The starting design was a 122-residue nanobody set against the RQC P-site tRNA stabilizing factor of Helicobacter.

Target sequence: MRVDKFINTANIVKKRSLAQDMCESGVVFVNGSVVKSSRNVKIGDVIELKYLNGTKRYRVLEIPILKSIPKSQSQRYAIEI

Starting nanobody: QVQLQESGGGLVQPGGSLRLSCAASGYTISKSYMNWVRQAPGEGREWVSGIFPSNGAPYYADSVKGRFTIARDNVKNTLYLLMDSLKSDDTAVYYCARIDVSYEDDTLRYYWGQGTQVTVSS

Computed backbone of the complex, before any changes:
Amino acid sequence: MRVDKFINTANIVKKRSLAQDMCESGVVFVNGSVVKSSRNVKIGDVIELKYLNGTKRYRVLEIPILKSIPKSQSQRYAIEI
Amino acid sequence: QVQLQESGGGLVQPGGSLRLSCAASGYTISKSYMNWVRQAPGEGREWVSGIFPSNGAPYYADSVKGRFTIARDNVKNTLYLLMDSLKSDDTAVYYCARIDVSYEDDTLRYYWGQGTQVTVSS
Repeated sequence: MRVDKFINTANIVKKRSLAQDMCESGVVFVNGSVVKSSRNVKIGDVIELKYLNGTKRYRVLEIPILKSIPKSQSQRYAIEI
Repeated sequence: QVQLQESGGGLVQPGGSLRLSCAASGYTISKSYMNWVRQAPGEGREWVSGIFPSNGAPYYADSVKGRFTIARDNVKNTLYLLMDSLKSDDTAVYYCARIDVSYEDDTLRYYWGQGTQVTVSS
């Protein structure tokens, strides 16, 4: 699954358009490397998001099959570390 | 009032080098994520390089890694992009940009200058 889709589908970033803009703006890192929106993520990857007030880090636990998931299920797919 | 002014663009031959500068006023560039972004004719924006606010660690798009160097002079409040081994694909208007992403508001904001033209042509 593409990183831009994953961070939106897992409810890390609420708007799909923002998830795409972040990936195109150099603020998304996978395993320590800046990535474009087309990067595929896998279980065990560490995603870093560069926010104004600091970096947020998430470990990928599971790849979603569904197009969207309830907020209550977000921790099944990614956890903040 | 935040203001960014890019300079140092020009016409160069393939394999040539240029140094871009970005003078910032109205804020301290070491306190934000500073970036270079470029736009080629008829294309969307392409992020090129960034520099971390705290430790000044640089990071690059794969298309420019090994050829471009981002640098920051905190005394002059100035951002640089040293471009080596230039190719025709590097032809674009280059913008210095502050890119702020807010977790609380789920928003992304650009603050950028007027740009400087880089043309790589044989």

Residues are numbered sequentially along each chain, not by an antibody scheme. The binder's CDR3 lay along the target helix bearing Leu18 to Ser25 and reached target Tyr51 and Leu52. CDR1, CDR2 and framework Trp47 covered an adjoining surface that included target Phe29, Val34 and Lys50. All structures and effects on binding came from a predictive model, and none was measured.

The first mutant, Y59L/S102K/Y103V/D106E, altered residues that touched target Phe29 and Val34 (Tyr59), Tyr51 (Ser102, faintly), Tyr51 and Lys56 (Tyr103), and Lys14, Lys15 and Leu18 (Asp106). It scored far below the start and could not be placed reliably. Losing two aromatic rings may have contributed.

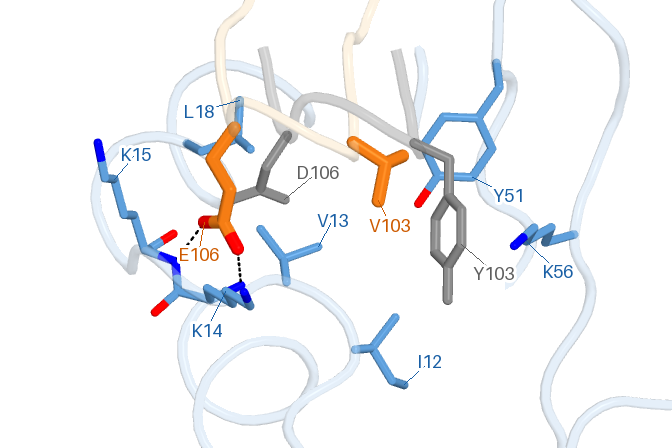
D106E and Y103V near target Lys14, Leu18, Tyr51 and Lys56, with old side chains gray, new ones orange and target residues blue. Only one of the repeated predictions is pictured each time, with dashes for its possible hydrogen bonds; some don't hold up in repeat predictions, and the text doesn't count them.

V101F enlarged a CDR3 valine that sat among target Met22, Val27 and Tyr51 and shared a backbone hydrogen bond with Leu52. This was predicted to be strongly deleterious. No dependable pose remained, suggesting that the hydrophobic recess was too small for a phenyl ring.

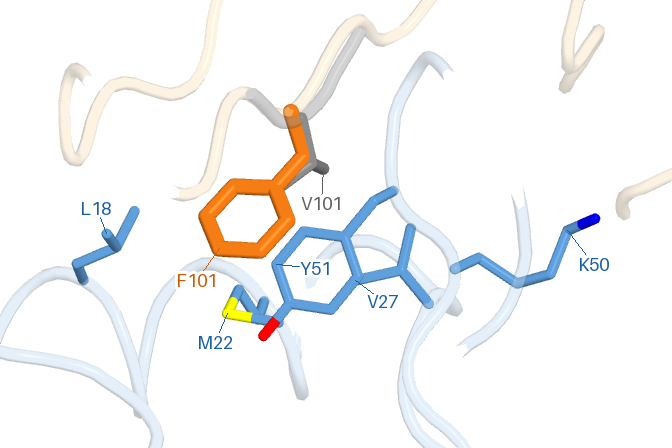
V101F among target Met22, Val27 and Tyr51.

In F52G/Y59E/D106I/L108F, the two CDR2 residues had covered target Phe29, Val34 and Lys50, while Asp106 met the target's Lys14 loop and Leu108 its Leu18, Asp21 and Met22. The mutant ranked far worse. Its placement was uncertain, and no single replacement could be blamed.

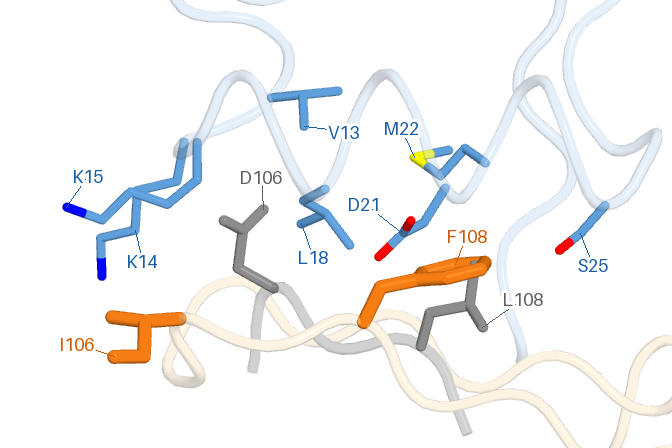
L108F and D106I beside target Lys14, Leu18, Asp21 and Met22.

Y59T/Y103L/T107A/L108Y exchanged two tyrosines resting on the target's strands, a threonine grazing target Leu18, and the leucine against the helix. By the model, binding became much less likely. No clear pose emerged, perhaps because of lost aromatic packing or crowding at the helix.

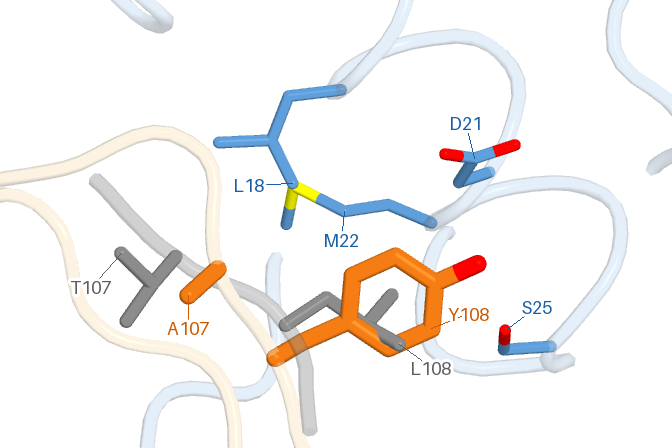
L108Y and T107A against target Leu18, Asp21, Met22 and Ser25.

D106Q replaced the CDR3 aspartate that lay against target Lys14 and Leu18 and hydrogen-bonded to the Lys15 backbone. It ranked better and became the running best. Gln106 kept the packing but bonded to the backbone of target Lys14, while binder Leu108 lost touch with target Leu18. The longer, neutral amide, which can both donate and accept hydrogen bonds, probably suited this loop better.

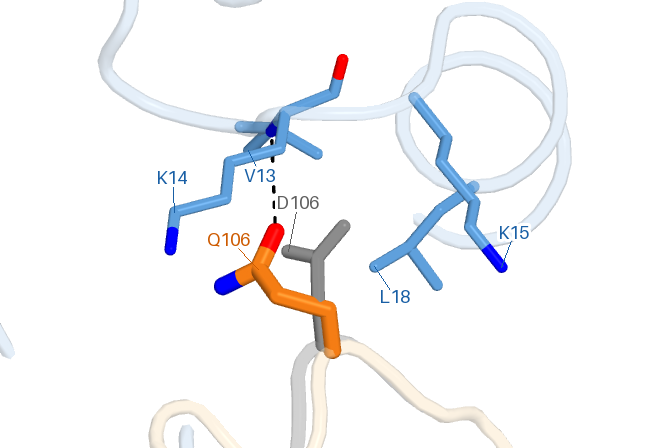
D106Q beside target Val13, Lys14, Lys15 and Leu18.

Y59N/Q106F changed that new glutamine along with the tyrosine over target Phe29 and Val34. The pair was predicted to destabilize the complex greatly, leaving no trustworthy pose. Phenylalanine cannot make a side-chain hydrogen bond like glutamine's, and asparagine offers little nonpolar surface, so either may have mattered.

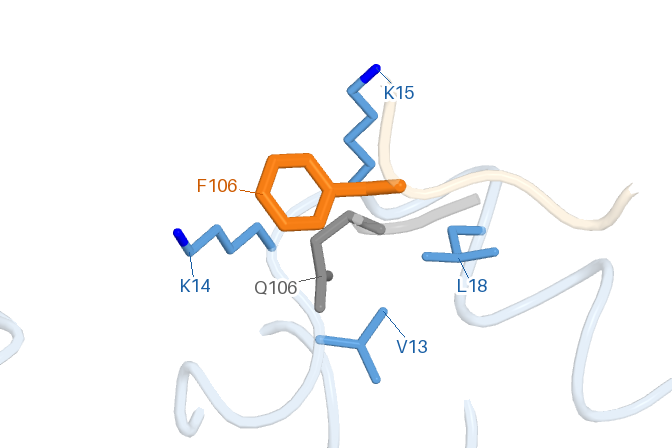
Q106F laid onto the earlier design's pose, near target Lys14, Lys15 and Leu18.

Y33R/Y110P removed the CDR1 tyrosine lying on target Lys50 and the CDR3 tyrosine hydrogen-bonded to target Ser25. The predicted effect was neutral, and the mutant was not kept. Pro110 made no lasting contact, but binder Arg33 and Tyr59 bonded to the backbones of target Ser25 and Gly26, respectively, possibly in compensation.

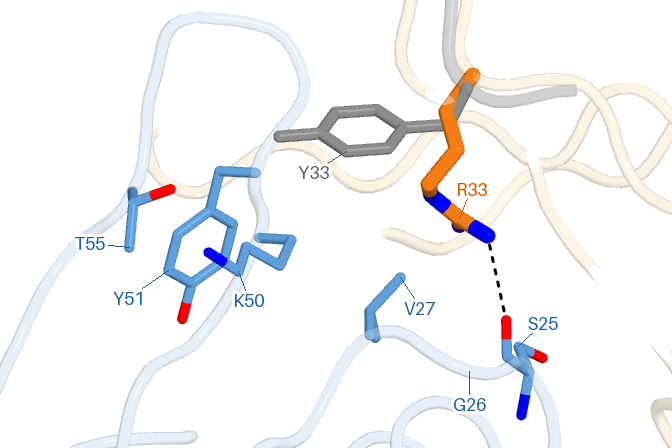
Y33R near target Ser25, Gly26, Val27 and Lys50.

I99L/E104D/D105S/Q106D restored the aspartate facing target Lys14 and changed three other CDR3 residues: Ile99 on target Ser25, Glu104 brushing target Asn53, and Asp105, which had no steady partner. It scored far below the running best. Most packing survived and some was gained, but position 106 lost its hydrogen bond, which may explain part of the fall.

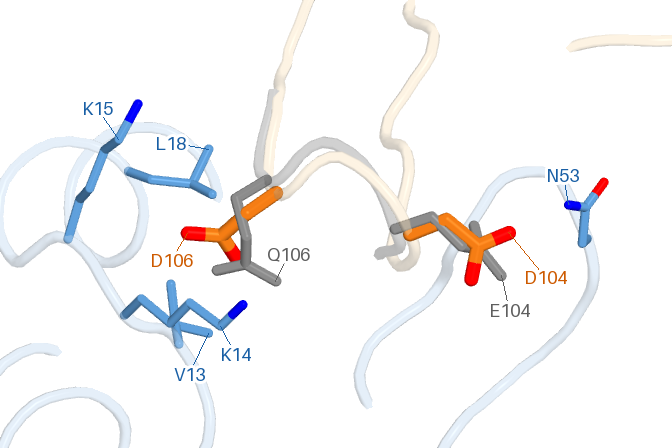
Q106D and E104D with target Lys14, Leu18 and Asn53.

Y103E put an acid in place of the CDR3 ring that leaned on target Tyr51 and Lys56. The ranking hardly moved, so the running best stood. Glu103 retained both contacts and formed a salt bridge with target Lys56, which plausibly just offset the lost aromatic surface.

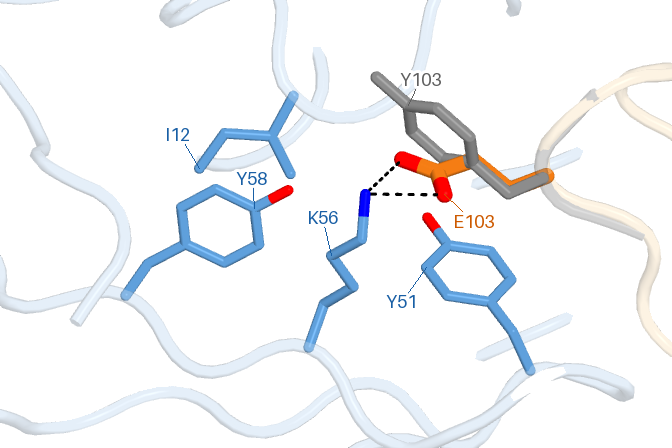
Y103E beside target Tyr51, Lys56 and Tyr58.

Q106D/L108P changed the glutamine bonded to target Lys14 and the leucine on target Asp21 and Met22. It was predicted to be severely deleterious, and no pose was credible. Besides removing the amide, it may have distorted CDR3 through proline's restricted backbone.

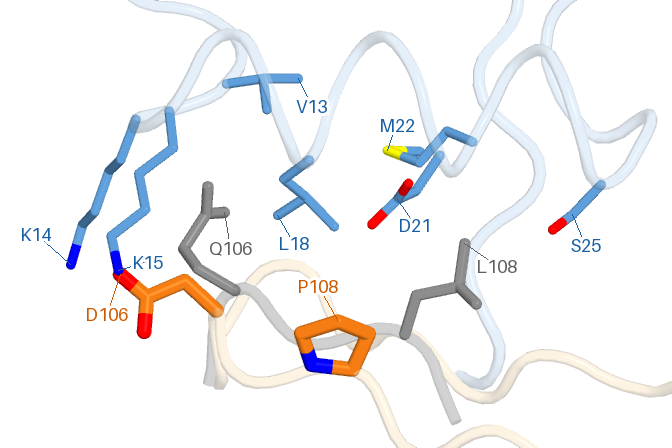
Q106D and L108P near target Lys14, Leu18, Asp21 and Met22.

Y33D/F52V/S102F/Y110H involved both aromatics on target Lys50, the serine skimming target Tyr51 and the tyrosine bonded to target Ser25. This mutant ranked far worse. Asp33 formed a salt bridge with target Lys50, Phe102 reached target Leu52 and His110 preserved the hydrogen bond, but Val52 lost hold of target Phe29 and Lys50. The missing Phe52 ring was a likely cause, though it was not tested alone.

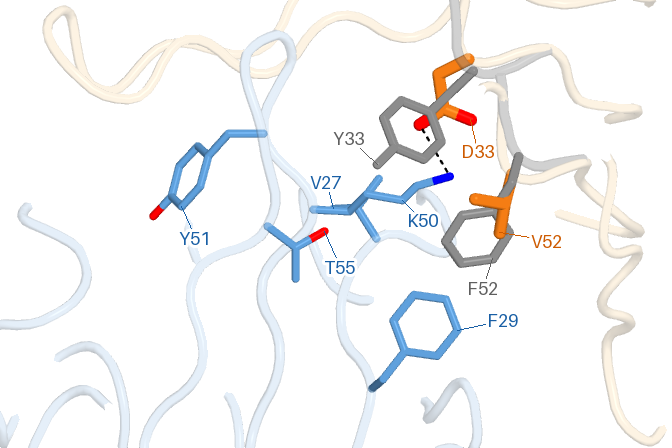
Y33D and F52V near target Val27, Phe29 and Lys50.

K31E/Y103E/T107S/L108I revisited the tyrosine beside target Lys56, together with a CDR1 lysine lacking steady contacts, the threonine near target Leu18 and the leucine on target Asp21 and Met22. The combination was predicted to be beneficial, and all four replacements were carried forward. Glu103 again made its salt bridge, and Ile108 settled on target Leu18 and Asp21, whereas Glu31 and Ser107 gained no contacts. Since Y103E alone had been neutral, the gain probably required at least one of the others.

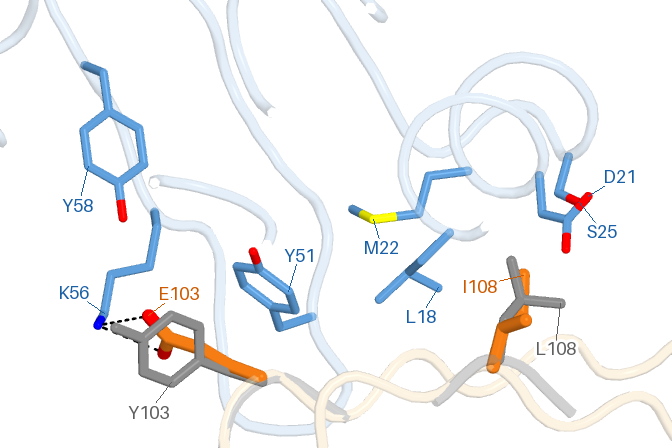
Y103E and L108I with target Leu18, Asp21, Tyr51 and Lys56.

S54G/P58A altered two CDR2 residues with no persistent target contact. It scored above the running best and took its place. Neither new residue engaged the target, but binder Tyr33 left target Lys50 to rest on Val27 and bond to the Ser25 and Gly26 backbones, while binder Tyr59 released target Val34. A more flexible CDR2 may have let its neighbours reseat.

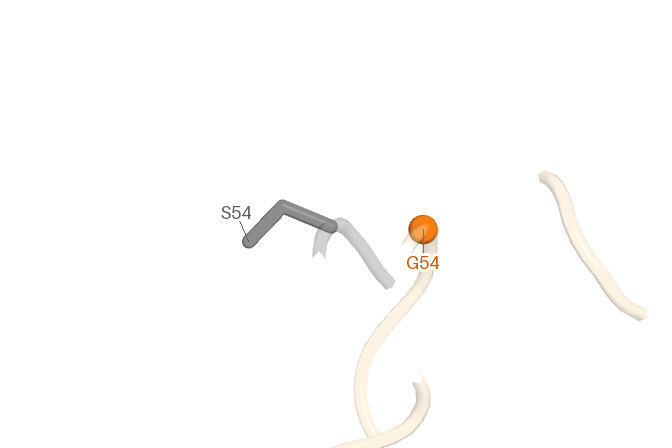
S54G, with no target residue close enough to be drawn.

Y33T shortened the tyrosine now engaging target Ser25, Gly26 and Val27. The model judged this mutant less likely to bind. Thr33 had no stable contact, binder Trp47 lost a hydrogen bond to target Ser25, and binder Phe52 left target Val27. Gains by binder Tyr59 apparently could not make up for threonine's short reach.

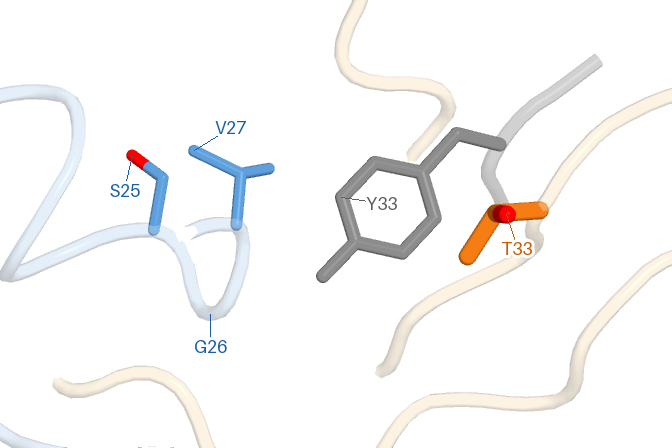
Y33T opposite target Ser25, Gly26 and Val27.

I108L returned the isoleucine on target Leu18 and Asp21 to the original leucine. The reversal ranked worse. Leucine traded target Leu18 for Met22, suggesting that the β-branched isomer fitted the helix better and had contributed to the earlier four-replacement gain.

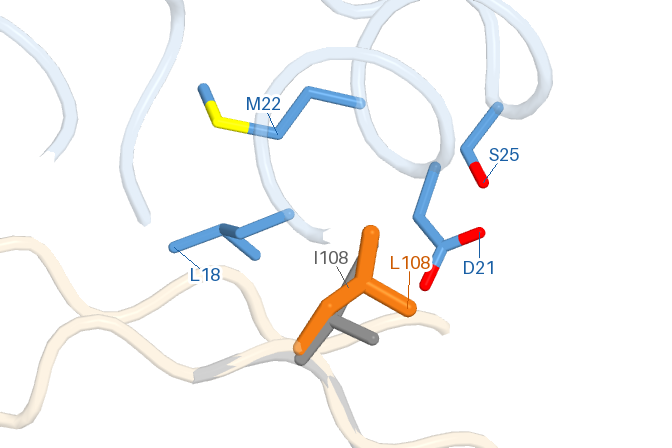
I108L against target Leu18, Asp21 and Met22.

D100N removed the charge from the CDR3 aspartate lying against target Leu52. It was predicted to destabilize the complex. Asn100 only grazed that leucine, although the contacts did not reveal why so similar a shape sat differently.

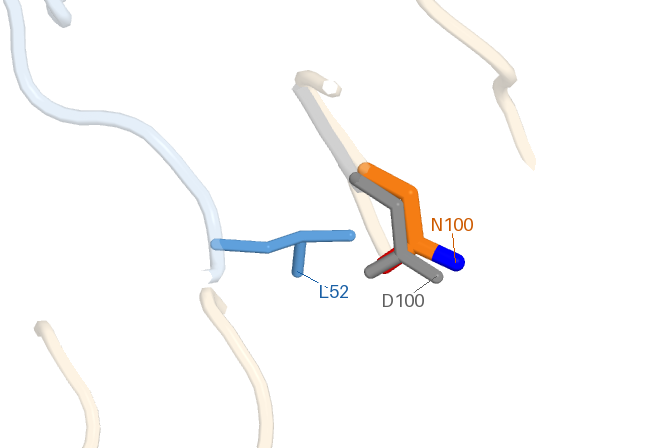
D100N beside target Leu52.

F52V/I99P/V101L/S102Y changed the phenylalanine on target Val27, Phe29 and Lys50, the isoleucine on target Ser25, the recessed valine, and the serine at the edge of target Tyr51 and Leu52. It scored far below the running best and had no reliable placement. Crowding at position 101 would be consistent with V101F, but the other replacements could equally have been responsible.

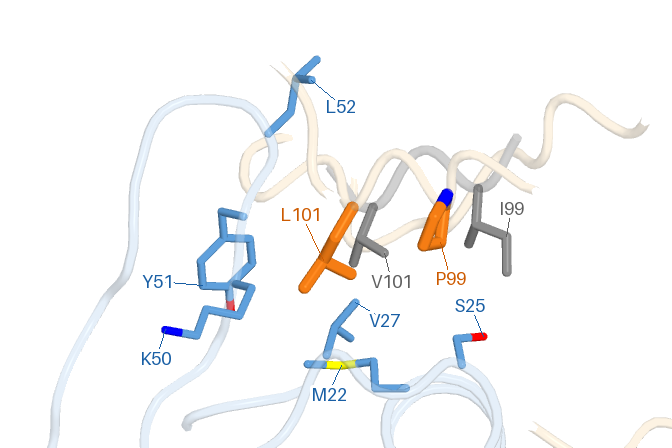
V101L and I99P among target Met22, Ser25, Val27 and Tyr51.

The best design overall therefore carried K31E/S54G/P58A/Y103E/D106Q/T107S/L108I. It ranked far better than the start, and its interface was predicted with confidence.

Final nanobody: QVQLQESGGGLVQPGGSLRLSCAASGYTISESYMNWVRQAPGEGREWVSGIFPGNGAAYYADSVKGRFTIARDNVKNTLYLLMDSLKSDDTAVYYCARIDVSEEDQSIRYYWGQGTQVTVSS

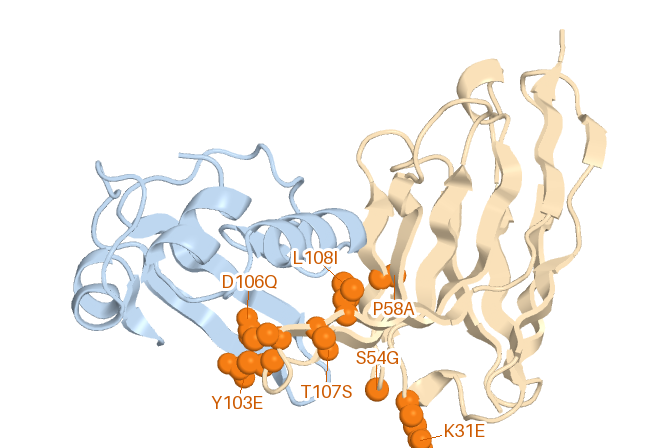
The whole final complex, with the target pale blue, the binder pale orange and side chains that differ from the start as orange spheres.

For this target, the predictions favored a CDR3 with a compact valine at 101, nestled among target Met22, Val27 and Tyr51 and backbone-paired with Leu52. They preferred glutamine to aspartate at 106 for the target's Lys14 loop, isoleucine to leucine at 108 for its helix, and aspartate to asparagine at 100. Position 103 accepted either tyrosine or glutamate beside target Lys56. Outside CDR3, the favored binder laid aromatic Tyr33, Trp47, Phe52 and Tyr59 over the target surface around Ser25 and Phe29, with position 33 long enough to hydrogen-bond to the target backbone and small residues at 54 and 58. The predictions argued against a bulky ring at 101 and a short side chain at 33. More tentatively, since these appeared only in combinations, they disfavored losing the rings at 52 and 59 or placing an aromatic residue or proline at 108.